The target was a HAD family hydrolase from Sulfolobaceae.

Target sequence: MSYIITLINTLVKLPNSNTIIDQIKSSDKYYRIEINVDDVTPYDDIYYLEELSYRGRIYIATNLPKKTAYDILNKFNIDAFISNVISAEEPKAFTNNPNYFNYLLKITNLKTGYFITANDLSISVAKSFGLKTIFLDRDGKKSSVNSLKKLVEITSKSYVDSKIGDSALRCS

Starting binder: NLSEAVRMFRKLLNRLIKKYKAAYAKHGAAAAKIPFFRQQLAVSKRANDRIRKFIEENGGAEADIAEFEKLAKKYKALEKAMQ

Computed backbone of the complex, before any changes:
């Protein structure tokens, strides 16, 4: 199962993120978001991306320009865990616009997957496209999924590798 | 799969080594005390240990195992440098 994870407020923090989200909600047109990458800091649990990467491909869904998103991934040395960044810049549609998810599903060739986000901007649109939505409640007030560690625990995976690893034939 | 895990570990570790060398050039041995590098060493250790355990339990293609052993040596050298 693939993971589609949003960046700002989900994996990393940005001081003016709420203002940016509110501006996106009130806009009917795409515009280029400008931020200072120096102001971006990671959540303490960001490196659980490493464990997730063994379970499936990880895509970043973001309203940031693609280059800006990769600059953030490089800053924290987490781009090794990421298969691609799907930026709103590409379809010229923010993540609360259905056109964003039409584009995302087309270029990833996904039928479904987990969609993980810490804000409510895009969750209902993602759900309407058949994605398995998980709200990552960083405040811990609305959901028991309040960390990437908990996300790792609750996402289903096949133990095909453990069955193969338990086989006596593999030890010969 | 093992091939993808080894490629991911190579990218993670090689970039960490490059970043650490730059930090060492600027700060000397104090670079090893920077929290980012401590966290990254821990991530690299988990990746190293996970891949080794997978190989021990399941085996793998000789090319993938050989590449992993090269990376494991690089990881050990970095770990020692950061002591």
């Amino acid at each position: 199962m693939s993971y589609i994870i949003t960046l700002i407020n989900t994996l990393v923090k940005l001081p003016n993120s709420n203002t940016i989200i509110d501006q996106i909600k009130s806009s009917d047109k795409y515009y280029r978001i400008e931020i200072n990458v120096d102001d971006v800091t990671p959540y303490d649990d960001i490196y659980y991306l490493e464990e997730l990467s063994y379970r499936g491909r990880i895509y970043i869904a973001t309203n940031l320009p693609k280059k800006t998103a990769y600059d953030i991934l490089n800053k924290f040395n987490i781009d090794a865990f990421i298969s691609n960044v799907i930026s709103a810049e590409e379809p010229k549609a923010f993540t609360n616009n259905p056109n964003y998810f039409n584009y995302l599903l087309k270029i990833t060739n996904l039928k479904t997957g987990y969609f993980i986000t810490a804000n409510d901007l895009s969750i209902s649109v993602a759900k309407s496209f058949g994605l398995k939505t998980i709200f990552l409640d960083r405040d811990g007030k609305k959901s028991s999924v309040n960390s990437l560690k908990k996300l790792v625990e609750i996402t289903s995976k096949s133990y095909v590798d453990s069955k193969i690893g338990d086989s006596a034939l593999r030890c010969s | 799969n093992l091939s993808e895990a080894v490629r991911m570990f190579r990218k993670l570790l090689n970039r960490l080594i490059k970043k650490y060398k730059a930090a060492y050039a600027k700060h000397g041995a104090a670079a090893a005390k920077i929290p980012f590098f401590r966290q990254q060493l821990a991530v690299s250790k988990r990746a190293n240990d996970r891949i080794r355990k997978f190989i021990e339990e399941n085996g793998g293609a000789e090319a993938d195992i050989a590449e992993f052993e090269k990376l494991a040596k690089k990881y050990k050298a970095l770990e020692k440098a950061m002591q």

All structures and outcomes here were computed from models of the interface, not measured.

The first variant, L16→E/E57→K, was predicted to diminish binding sharply relative to the starting design. Binder position 16, in helix 1, only grazed target N77 as either leucine or glutamate, and position 57, in helix 3, had no consistent target contact before or after. The pose shifted, however, and binder K19 stopped resting against target N77. Putting a charge in place of leucine may have disturbed the binder's own packing, but the two mutations were not separated.

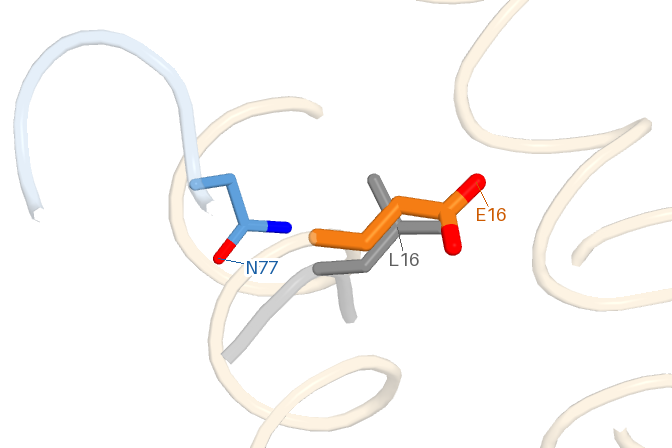
Binder L16→E beside target N77, with the old side chain in gray, the new one in orange and the target in blue. Here and below, any dashes link polar atoms that lie close in one sampled model; the text goes by what most predictions agree on, which may be fewer bonds.

With F36→E, predicted binding was much weaker. The phenylalanine, in binder helix 3, had lain against target F76, whereas the glutamate only skimmed target Y47, K75 and F76. Binder K19 left target N77 and gained a hydrogen bond to the backbone of K75, and binder Q40 settled against target Y47. The likely cost was trading an aromatic contact for a carboxylate beside a nonpolar ring.

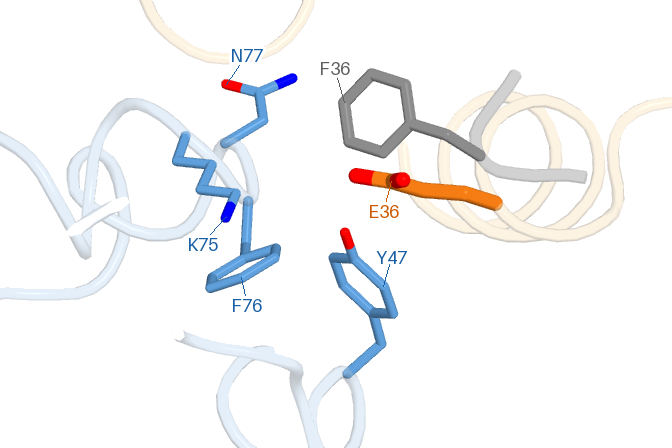
Binder F36→E with target Y47, K75, F76 and N77.

Q39→M/E57→Q was expected to reduce affinity. Binder residue 39, in helix 3, leaned on target Y47 as both glutamine and methionine, and residue 57 still had no lasting partner on the target. The pose moved, but the contacts did not reveal why or which mutation was responsible.

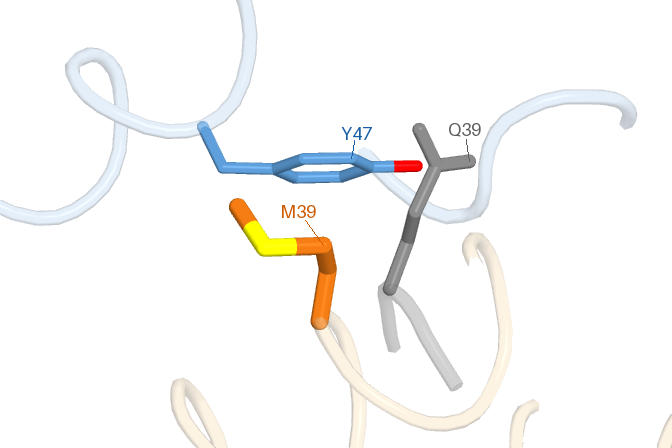
Binder Q39→M next to target Y47.

For L12→I, the predicted effect was strongly negative. This helix 1 residue kept its backbone hydrogen bond to target N77 and its contact with F81, and even added target A80. Elsewhere, binder Q40 gained packing against target Y47, while binder K19 lost its packing against N77. These changes hardly explained so large a drop. Isoleucine branches close to the backbone, so it may have suited the helix or the local surface less well than leucine.

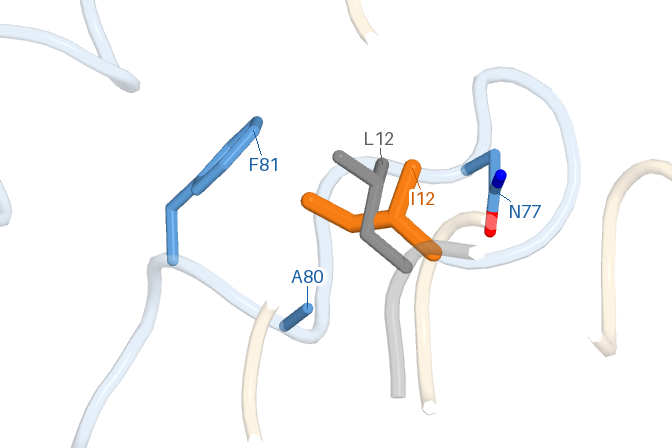
Binder L12→I with target N77, A80 and F81.

R15→T left predicted binding about the same, and the starting design remained the running best. In binder helix 1, the arginine had touched target N77 and formed a salt bridge with D79, and threonine kept only the N77 contact. The salt bridge therefore looked dispensable. So did the packing of binder K19 against target N77, which disappeared here too, making it an unlikely sole cause of the earlier losses.

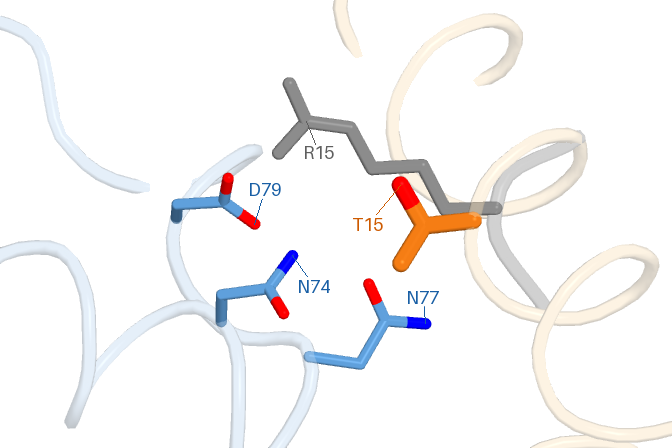
Binder R15→T with target N74, N77 and D79.

R15→Y/E57→Q was predicted to diminish binding greatly. The variant could not be placed reliably on the target, so nothing showed what replaced the contacts of binder R15 with target N77 and D79. Since threonine had been tolerated, a bulky, rigid ring seemed a likelier problem than the missing salt bridge. A contribution from E57→Q could not be excluded.

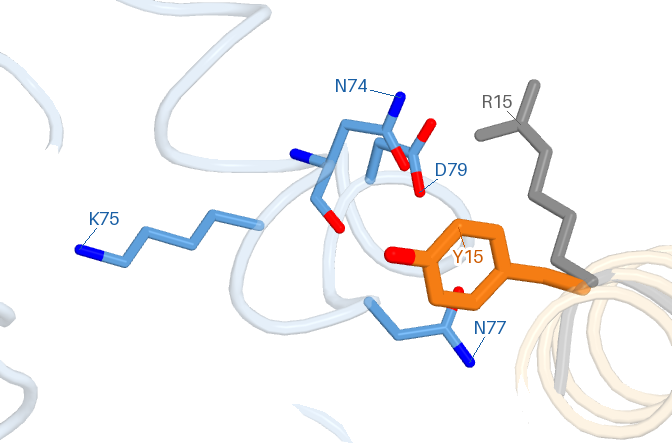
Binder R15→Y laid onto the earlier design's pose, with target N74, K75, N77 and D79.

The predicted effect of N58→I was neutral. Neither side chain at this position in binder helix 3 held a persistent contact with the target, which probably explained why exchanging a polar amide for a hydrophobic group mattered so little.

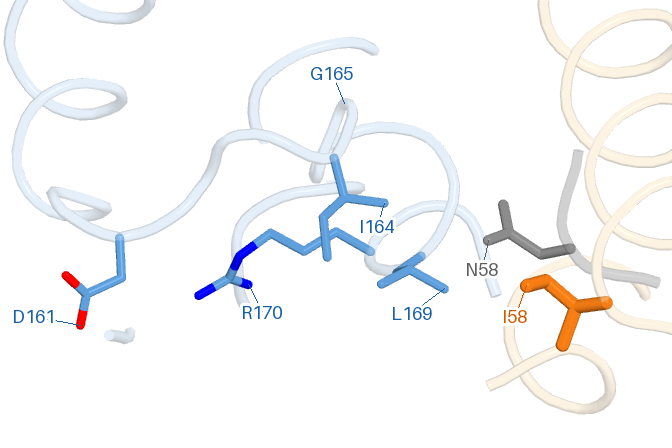
Binder N58→I, shown with target D161, I164, G165, L169 and R170.

Predicted binding was far weaker for R7→K/V43→T, and no dependable pose emerged. Binder R7, in helix 1, had made no regular target contact, while V43, in helix 3, had sat against target Y47 and E50. Threonine is close to valine in shape but replaces a methyl with a hydroxyl, which is costly to bury without a partner. That made position 43 the likelier cause, although neither mutation was tested alone.

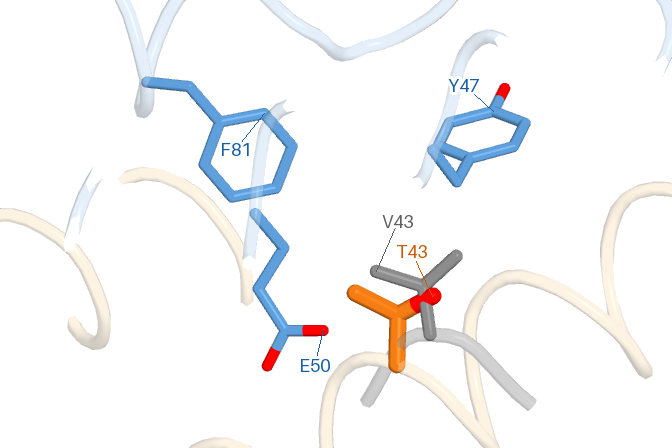
Binder V43→T with target Y47, E50 and F81.

N58→S was expected to leave affinity essentially unchanged. Serine, like asparagine, did not engage the target in any sustained way, and new packing between binder Q40 and target Y47 brought no evident benefit. The running best was still the starting design.

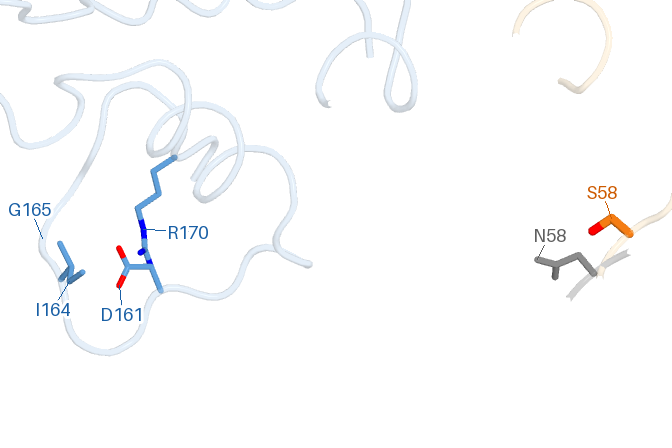
Binder N58→S, shown with target D161, I164, G165 and R170.

A5→M/L12→F was predicted to boost binding, and it became the running best. In binder helix 1, M5 reached target Y54, where alanine had made no stable contact. F12 kept the backbone hydrogen bond to target N77 and the contact with F81, and now also packed against N77. Binder Q40 picked up packing with target Y47 as well. In exchange, binder M8 lost target A80, and the salt bridges from binder R46 to target E50 and from binder R50 to target E51 were lost. Larger nonpolar side chains against the target's aromatic rings plausibly outweighed those losses, but neither mutation could be credited individually.

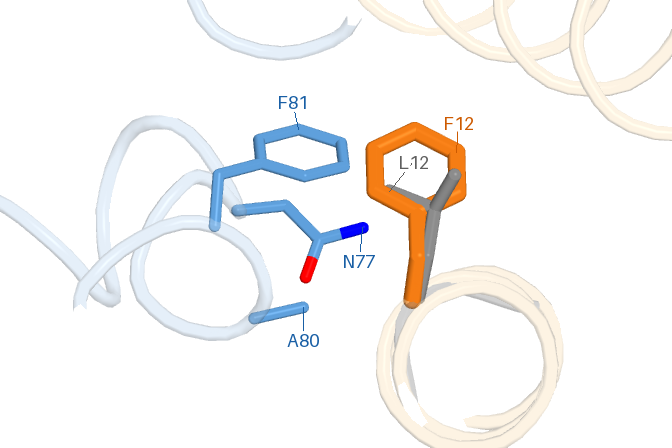
Binder L12→F with target N77, A80 and F81.

On that background, F12→D was expected to reduce affinity severely. The model gave no trustworthy pose, so the new contacts were unknown. Aspartate removed the ring that had covered target N77 and F81, and a short, charged side chain was presumably a poor match for the nonpolar face of F81.

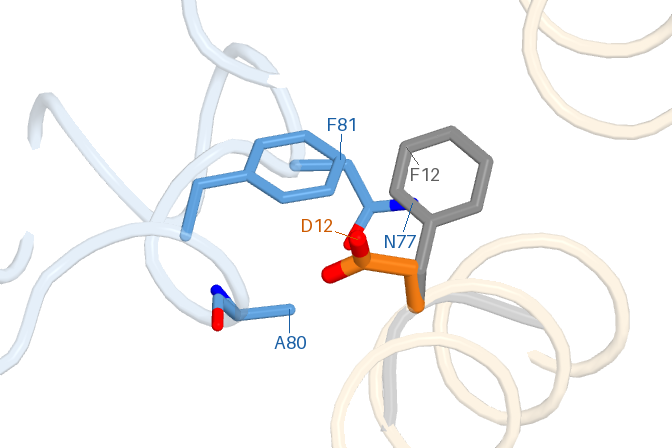
Binder F12→D laid onto the earlier design's pose, with target N77, A80 and F81.

The predicted effect of Q40→N was positive, and it was carried forward with M5 and F12. In binder helix 3, glutamine had hydrogen bonded to target Y47, N77 and the backbone of F76, and had packed against Y47 and N77. Asparagine, one methylene shorter, kept just the hydrogen bonds to Y47 and N77, while binder F36 gained a contact with target N77. The shorter amide may have made those bonds with less loss of flexibility, or left room for its neighbor to settle.

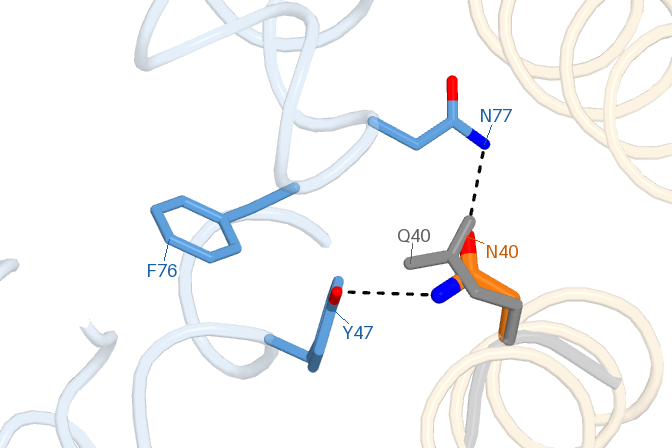
Binder Q40→N with target Y47, F76 and N77.

A47→M was expected to enhance affinity further, and it joined the running best. Alanine in binder helix 3 had scarcely reached target E50 and Y54, whereas methionine lay against E50 and F81. Its long, flexible side chain probably filled spare space beside the same target ring that binder M8 and F12 contacted from helix 1.

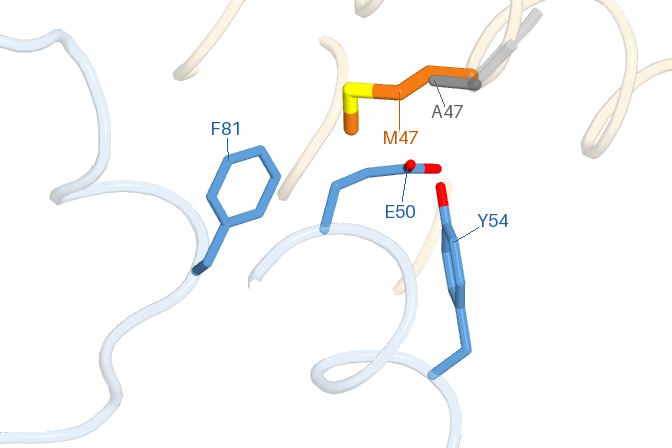
Binder A47→M with target E50, Y54 and F81.

R15→Q made no appreciable difference to predicted binding and was not kept. The binder's arginine had rested on target N74 and N77 and formed a salt bridge with D79. Glutamine instead hydrogen bonded to N77 and D79, while binder K19 gained packing against target N74 and N77. One set of polar contacts apparently substituted for another, consistent with the earlier tolerance of threonine.

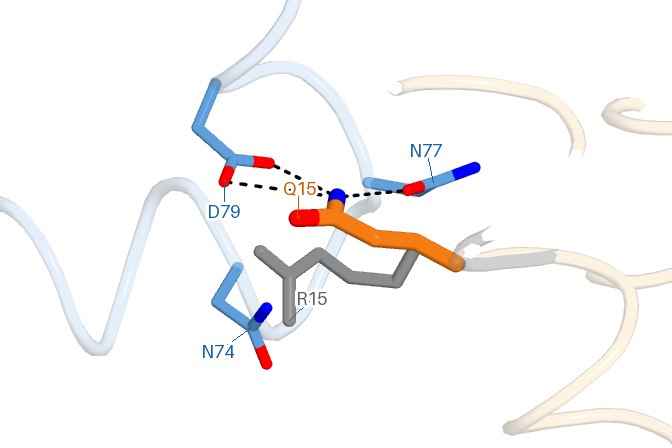
Binder R15→Q with target N74, N77 and D79.

With K11→M/N40→S, predicted binding was much weaker than for the running best. Binder residue 11, in helix 1, touched target A80 either way. Binder N40 had hydrogen bonded to target Y47 and N77, and in this background had also packed against Y47, but serine only brushed that ring. Binder Q39 lost its Y47 contact too. Serine was probably too short to bridge the two target residues, though K11→M may have shared the blame.

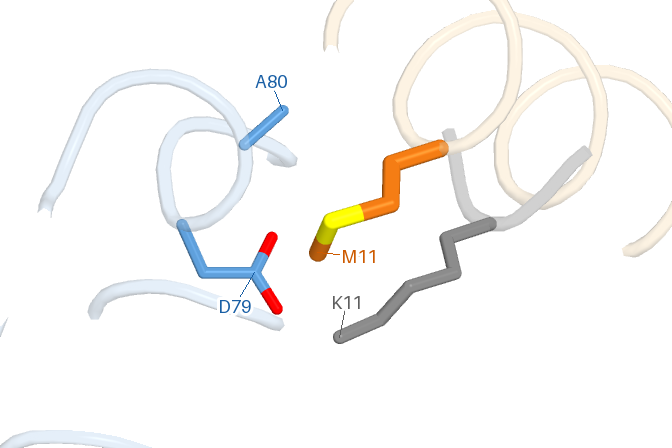
Binder K11→M with target D79 and A80.

The best design overall was A5→M/L12→F/Q40→N/A47→M. Its predicted binding was far stronger than that of the start, and its interface was modelled with confidence.

Final binder: NLSEMVRMFRKFLNRLIKKYKAAYAKHGAAAAKIPFFRQNLAVSKRMNDRIRKFIEENGGAEADIAEFEKLAKKYKALEKAMQ

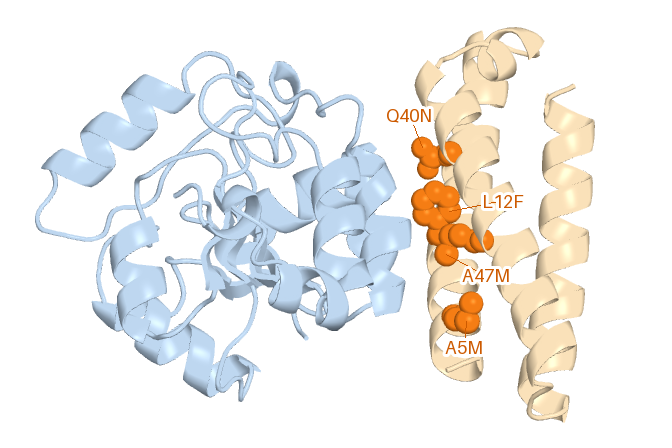
The final complex, with the target in pale blue, the binder in pale orange and the side chains that differ from the start as orange spheres.

Taken together, the predictions favored a binder that covered the target's aromatic residues with nonpolar side chains from helices 1 and 3. Binder M5 and M8 met target Y54, binder M8, F12 and M47 gathered around target F81, binder F36 lay on target F76, and binder V43 sat against target Y47. Among these, binder position 40 did best with a short amide able to hydrogen bond to both target Y47 and N77. Binder R15, R46 and R50 formed salt bridges with target D79, E50 and E51, respectively, but these looked more negotiable: position 15 accepted threonine or glutamine, and one variant improved despite losing the other two bridges. Binder position 58 tolerated both replacements tried.

The predictions disfavored acidic side chains at binder positions 12 and 36, and isoleucine at 12. Glutamate at 16, tyrosine at 15, methionine at 39, serine at 40 and threonine at 43 also looked worth avoiding, with less certainty because each came with a second mutation.